Researcher: The target is a copper amine oxidase N-terminal domain-containing protein, and the site consists mainly of strands and loops. Our minibinder has 63 residues.

Target: MPATGKWYGQALLKALNKEIDWDTDAIKVMLCSSAYVPDQDNHVYLSSITNEVTGTGYTAGGQVLTAKTITYDAVNNKIILDAADITWPSATITARYAVLYVDTGNPATSPLLGYVDFGQDVSSTNGNFTIAWDAAGIFTITVG

Starting binder: DISVEFAKPKVIIEDEDGNITIRPFHGMPPEDYRVDDDGNVYVRVDDVWYRYDPDTGKWYRAD

Structure prediction before any mutation:
Amino acid sequence: MPATGKWYGQALLKALNKEIDWDTDAIKVMLCSSAYVPDQDNHVYLSSITNEVTGTGYTAGGQVLTAKTITYDAVNNKIILDAADITWPSATITARYAVLYVDTGNPATSPLLGYVDFGQDVSSTNGNFTIAWDAAGIFTITVG
Amino acid sequence: DISVEFAKPKVIIEDEDGNITIRPFHGMPPEDYRVDDDGNVYVRVDDVWYRYDPDTGKWYRAD
């Protein structure tokens, strides 16, 4: 199975209601094992997420996105959300999902944005585990 | 009309040192795609050739 990405269904609702601010919020990427079962419609906050990975080189909660940008491309009518790639160096972990979320400090109020399903368990053994984003951006919203 | 690029396919690459990279895959123009006489599938990503291993589901450097 190829790896794919999906929005959680309420992500844009939360963004429009000021719970997600790409520029100013701490937005993190956490890794989950294959025991997590994504529910695009009903998983809304970090408190819904189960089965975060453990292992050398991985800190609970994941890593924060850096170099975040949000821009509007008027030629293509696109809002583009982007950030630097994420690497867990010297990591010994097995993961199937990467979950992007706003970290408010309270899992019950930390909204979910989206997840990458790797389509299989992916393991590193004392090695880099990198998620490289598309050069065109992590999230884009094309305005009609 | 709202579209979302996050859903585009990604590939899992493992290098010779065991480092894992999950990166976007933007399709295969014919010059970046090959199948050899034994049925092995190759793609070129950023000028590096990778071979698919169906046993692991990953792509490994092959040039």

Modeller: Every structure and outcome here is computed rather than measured. Each candidate changes the incumbent, the best binder so far, and is compared with it.

Researcher: What do I2F in strand 1 and the loop change H26N do?

Modeller: They are predicted to be tolerated, without gain, so the start remains the incumbent. Neither design has a reliable placement on the target.

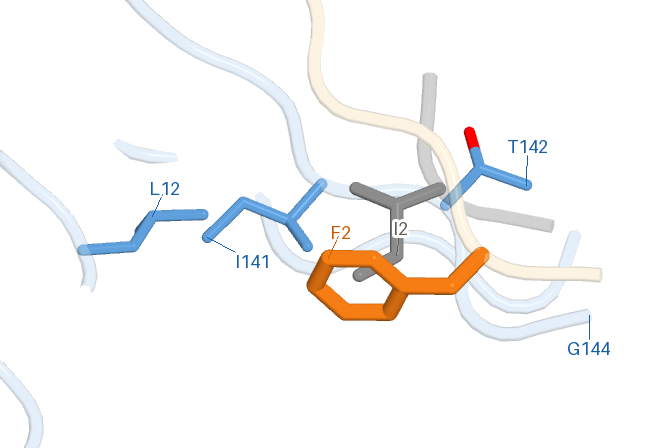
I2F beside target Leu12 and Ile141, with the old side chain gray, the new orange and target residues blue. Here and below, any dashes link polar atoms that lie close in one sampled model; only those that persist from model to model count as bonds in the text.

Researcher: And N19L in strand 3 with H26R?

Modeller: That candidate underperforms in silico. Its placement is also uncertain, so contacts cannot explain why.

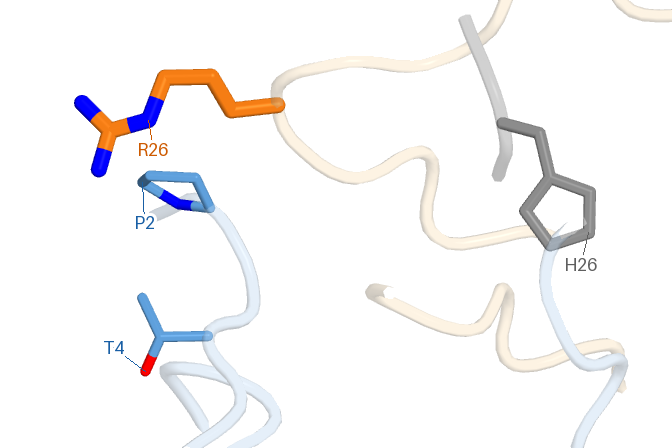
H26R near target Pro2 and Thr4, with the old binder overlaid on the new pose.

Researcher: What about A7L in a loop and K10F in strand 2?

Modeller: They come out level in the prediction. The added hydrophobic surface brings no definite binding mode.

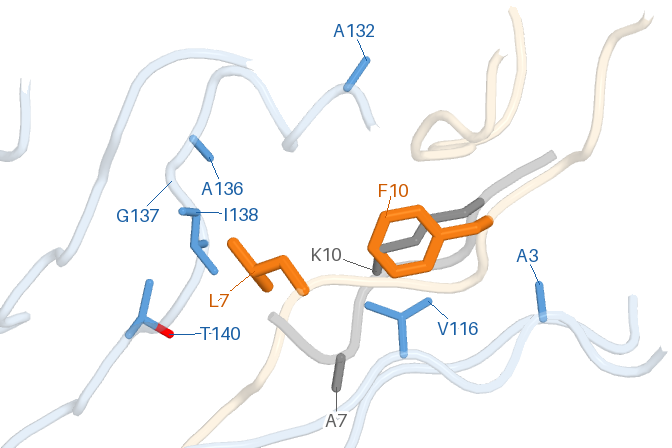
A7L and K10F near target Ala3, Val116 and Ile138, with the old binder overlaid on the new pose.

Researcher: Suppose K10F comes with A7F instead?

Modeller: That is also about even by the score. Two new aromatic rings leave the docking unresolved.

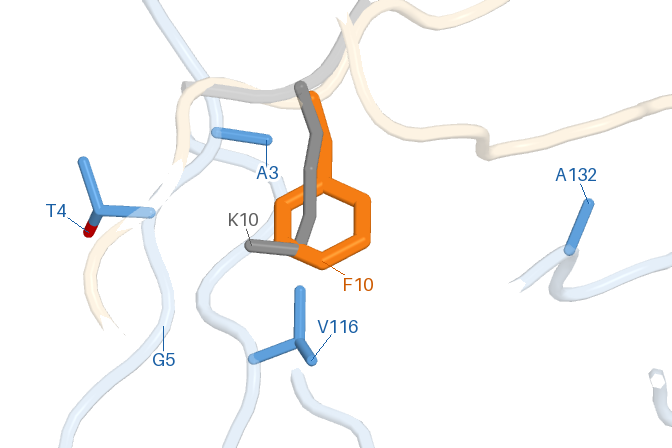
K10F with target Ala3, Thr4 and Val116.

Researcher: How about K10E with I20V in strand 3?

Modeller: The pair is expected to reduce affinity. One reverses a charge and the other shortens a side chain, but no dependable contacts show which matters.

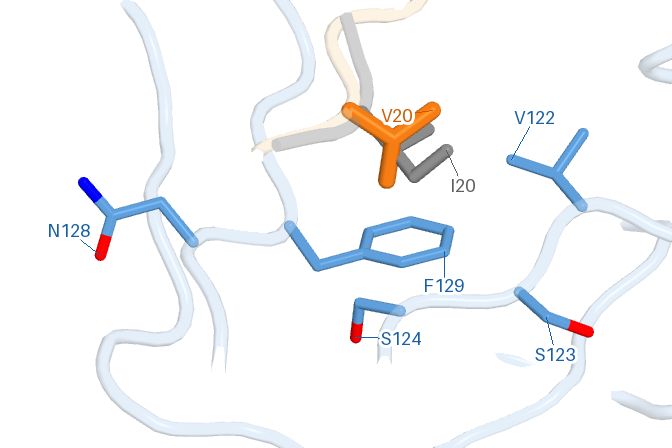
I20V with target Val122, Ser124 and Phe129.

Researcher: And P24K in strand 3 with the loop change T56D?

Modeller: This candidate comes out behind in the prediction. Where the new charges sit against the target is unclear.

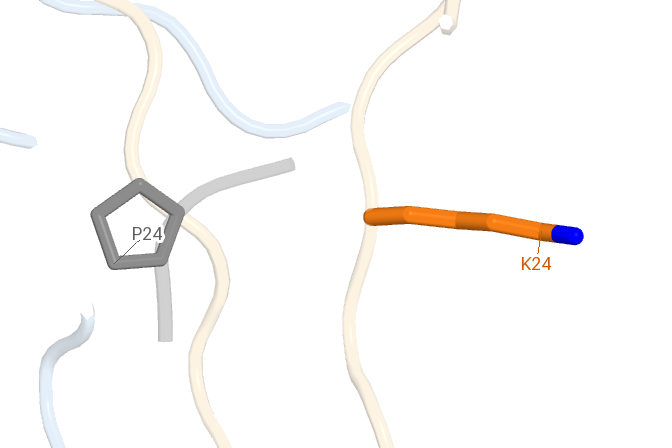
P24K, with the old binder overlaid on the new pose and no target residue close enough to draw.

Researcher: What about F6W in a loop, K10G, and G57Q in strand 7?

Modeller: Together they are predicted to be tolerated, but offer no advantage and are not kept. The pose stays uncertain.

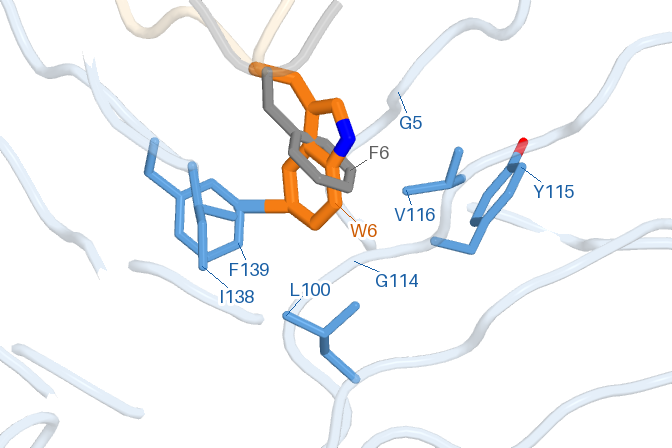
F6W with target Leu100, Tyr115 and Phe139.

Researcher: How do T21Y and I22E in strand 3 fare?

Modeller: They are inferior by the score, so the start still stands. Swapping a hydrophobic side chain for a charged one may cost packing, though no trustworthy pose confirms it.

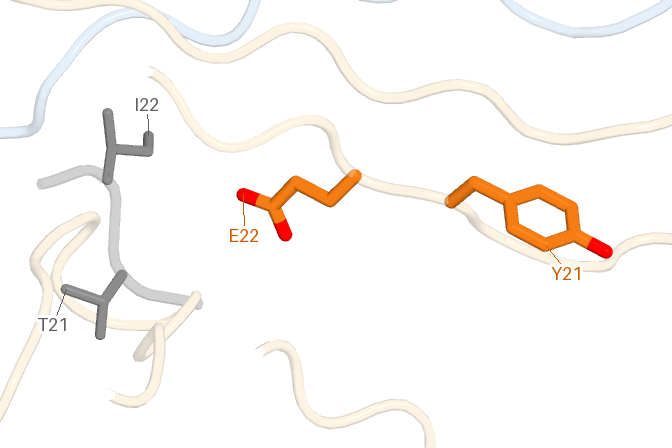
I22E and T21Y, with the old binder overlaid on the new pose and no target residue within drawing range.

Researcher: What happens with K10H and P24L?

Modeller: They are expected to enhance affinity greatly, and this candidate becomes the incumbent. A defined pose appears. Binder His10 rests against target Ala3 and Phe118, hydrogen-bonding to the latter's backbone. Binder Leu24 meets target Val116 and Trp133 and pairs backbones with Ala132 and Asp134. Proline lacks the amide hydrogen used in strand pairing, so leucine plausibly helps strand 3 join the target's sheet, although neither change is isolated.

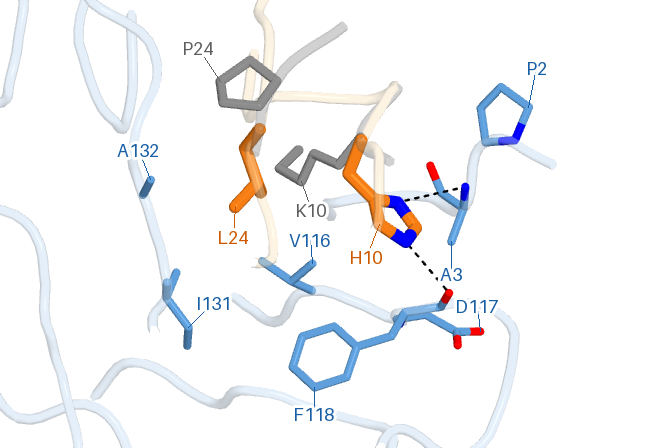
K10H and P24L with target Ala3, Val116, Phe118 and Ala132.

Researcher: From there, what about I12F in strand 2 and R23K in strand 3?

Modeller: They are predicted to be severely damaging, and the pose becomes unreliable. Binder Ile12 lies against target Gln120 and Val122 in the incumbent, while binder Arg23 touches target Ala132 and forms a salt bridge with Asp134. Phenylalanine may be too bulky, or lysine may preserve the charge without arginine's reach.

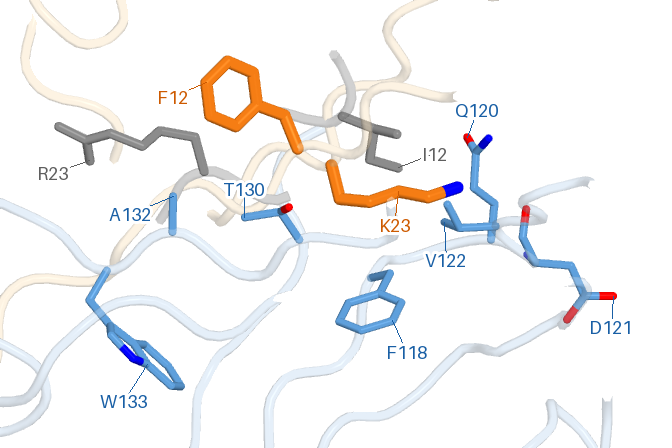
I12F and R23K near target Gln120, Val122 and Ala132, with the candidate overlaid on the earlier pose.

Researcher: And F6L with L24Y?

Modeller: That pair falls far behind in the prediction. Binder Phe6 nestles among target residues including Leu100, Tyr115, Val116, Trp133 and Phe139, whereas leucine no longer reaches Leu100 or Trp133. Binder Tyr24 adds target Phe118 and Ile131 but loses backbone pairing with Asp134, and binder Arg23 loses its salt bridge. An underfilled pocket or a disturbed strand could be responsible.

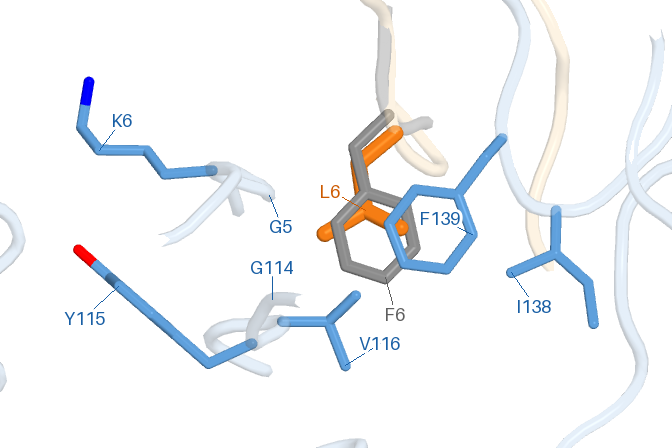
F6L with target Tyr115, Val116 and Phe139.

Researcher: What of I22M, L24G and, in strand 7, W59H?

Modeller: The candidate underperforms badly in silico and has no dependable placement. In the incumbent, binder Ile22 covers target Phe118, Val122 and Phe129, which flexible methionine may fit less well. Glycine removes the side chain that meets target Val116 and Trp133. Binder Trp59 has no consistent target contact, though it might support the fold.

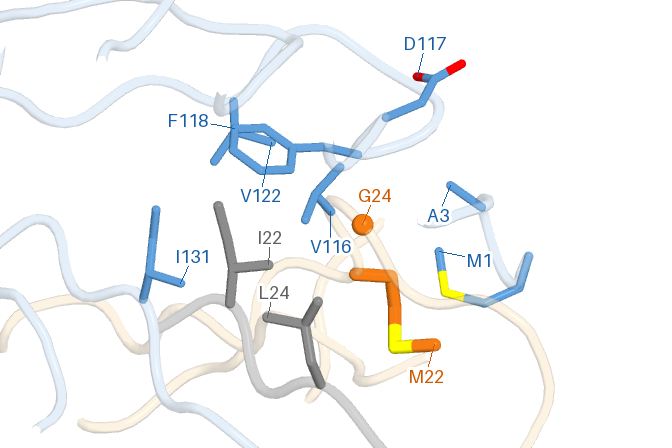
L24G and I22M near target Val116, Phe118 and Val122, with the candidate overlaid on the earlier pose.

Researcher: How about R23I with G57T?

Modeller: They are expected to reduce affinity sharply, and the docking turns uncertain. Isoleucine cannot keep the salt bridge to target Asp134. Binder Gly57 only grazes target Met1 and Gln120, but threonine could strain the backbone there.

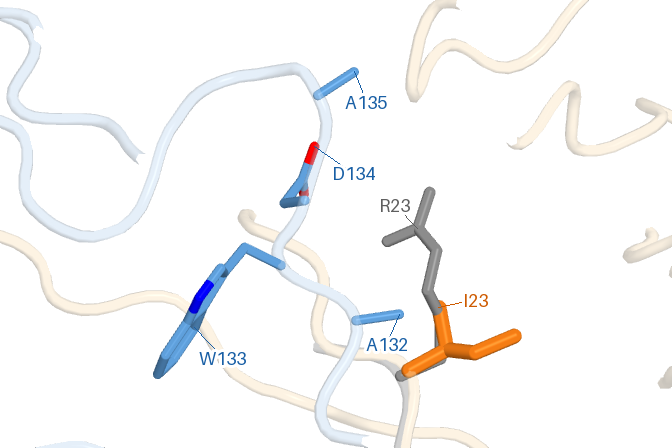
R23I with target Ala132, Trp133 and Asp134.

Researcher: And E5L in strand 1, together with F6N and L24F?

Modeller: The combination is inferior by the score. Binder residue 5 loses backbone pairing with target Thr140 and merely brushes Trp7. Polar binder Asn6 leaves the hydrophobic pocket, skimming target Ala3 and Gly5. Binder Val4 loses target Ile141, and the Arg23 salt bridge goes too. These losses seem to outweigh binder Phe24's added packing against target Ile131 and Asp134, and a new bond from binder His26's backbone to that aspartate.

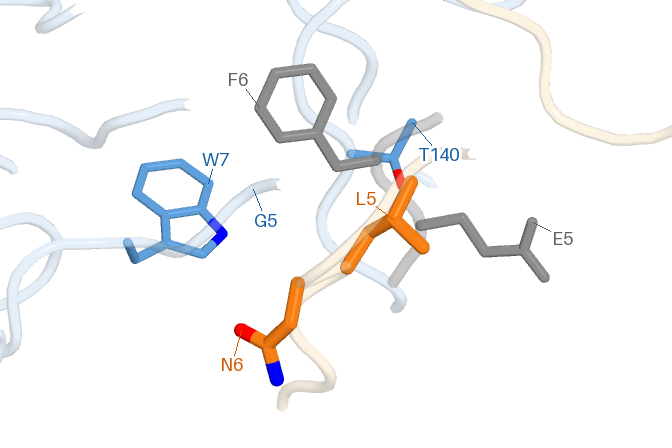
F6N and E5L near target Gly5, Trp7 and Thr140, with the old binder overlaid on the new pose.

Researcher: What do F6I and I20H do?

Modeller: They are predicted to be highly damaging, leaving no credible pose. Branched isoleucine may fill the pocket less well than a flat ring. Binder Ile20 sits against target Ser124 and Phe129 in the incumbent, where the more polar histidine may also fit poorly.

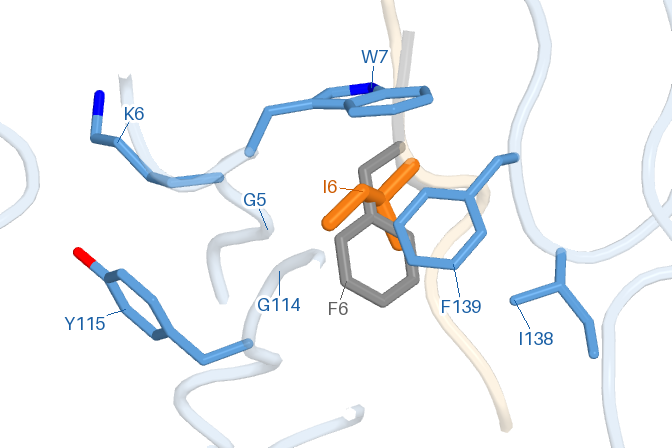
F6I with target Tyr115, Ile138 and Phe139.

Researcher: What about K8L and P9Y in strand 2, plus H26R?

Modeller: This candidate comes out far ahead in the prediction and becomes the incumbent. Binder Leu8 pairs backbones with target Thr4, which lysine only brushes, while binder Tyr9, like the proline, scarcely meets the target. Binder His26 touches target Asp134 and Ala136 and bonds to the Gly137 and Ile138 backbones. Arginine instead packs against Asp134 and Thr140, hydrogen-bonding to both. Better anchoring at both ends of the paired strands may explain the gain. H26R also appears in an earlier losing candidate, so context probably matters.

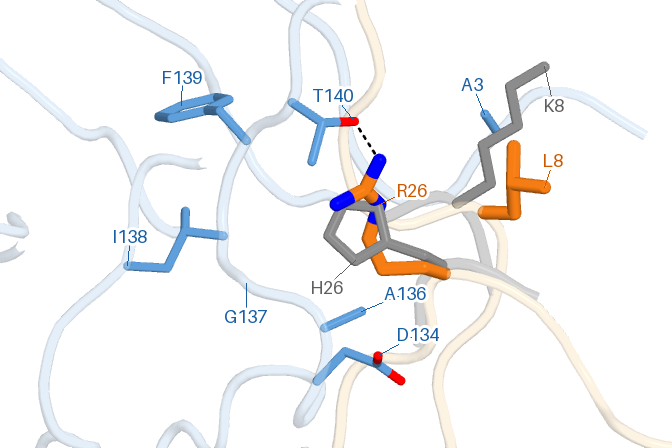
H26R and K8L with target Ala3, Asp134 and Thr140.

Researcher: And I20V, R23Q and L24F?

Modeller: They underperform in silico. Binder Val20 adds target Val122 and Ser123, and binder Phe24 adds target Phe118 and Ile131. Binder Gln23 bonds to target Ala132's backbone, replacing arginine's packing there and its bond to Trp133's backbone. Elsewhere, binder Ala7, Tyr9 and Gly18 gain contacts, but hydrogen bonds to target Thr4 and Trp7 disappear. The binder may be shifting into a poorer fit.

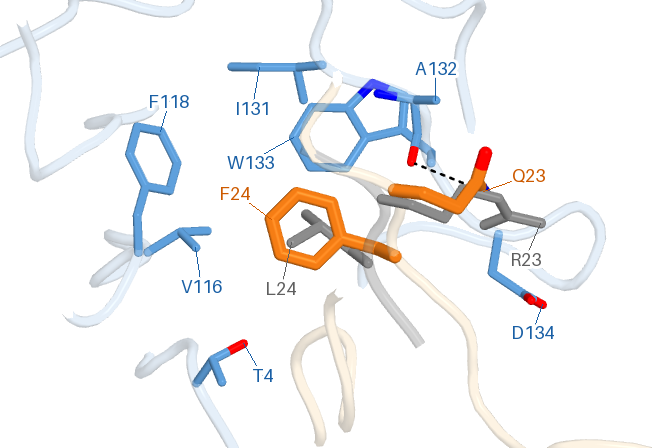
L24F and R23Q with target Val116, Phe118, Ala132 and Trp133.

Researcher: Which design is best overall?

Modeller: The one carrying K8L, P9Y, K10H, P24L and H26R. It is far superior to the start by the score, with a confidently predicted interface.

Final binder: DISVEFALYHVIIEDEDGNITIRLFRGMPPEDYRVDDDGNVYVRVDDVWYRYDPDTGKWYRAD

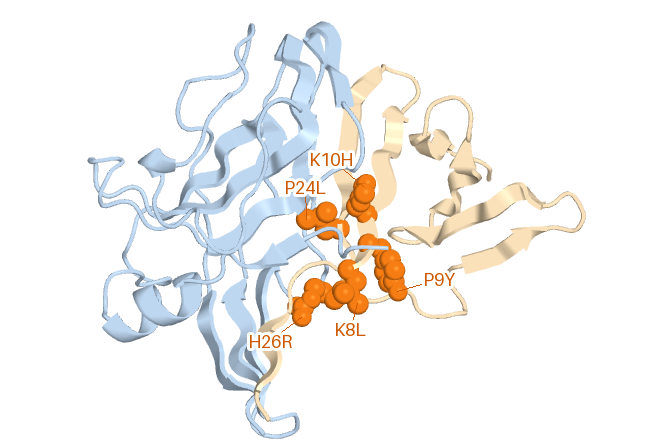
The final complex, with the target pale blue, the binder pale orange and side chains that differ from the start as orange spheres.

Researcher: What does this target want from a binder?

Modeller: The predictions favor backbone pairing backed by hydrophobic packing. Binder Ile20, Ile22 and Leu24 pair along target Asn128 to Asp134, laying aliphatic side chains against Val116, Phe118, Val122, Phe129 and Trp133. Binder strand 1 pairs with target Thr140 and Thr142. On the binder, they also favor an aromatic ring at position 6, compact hydrophobics at 4 and 12, histidine at 10, and arginines at 23 and 26 for polar contacts.

Candidates that replace binder Phe6 with smaller residues, Leu24 with glycine or aromatics, or Arg23 with lysine, isoleucine or glutamine all fall behind in the prediction. Proline at 24 and polar residues at 20 or 22 also look best avoided. Because the changes always come in groups, each single-position preference remains an inference.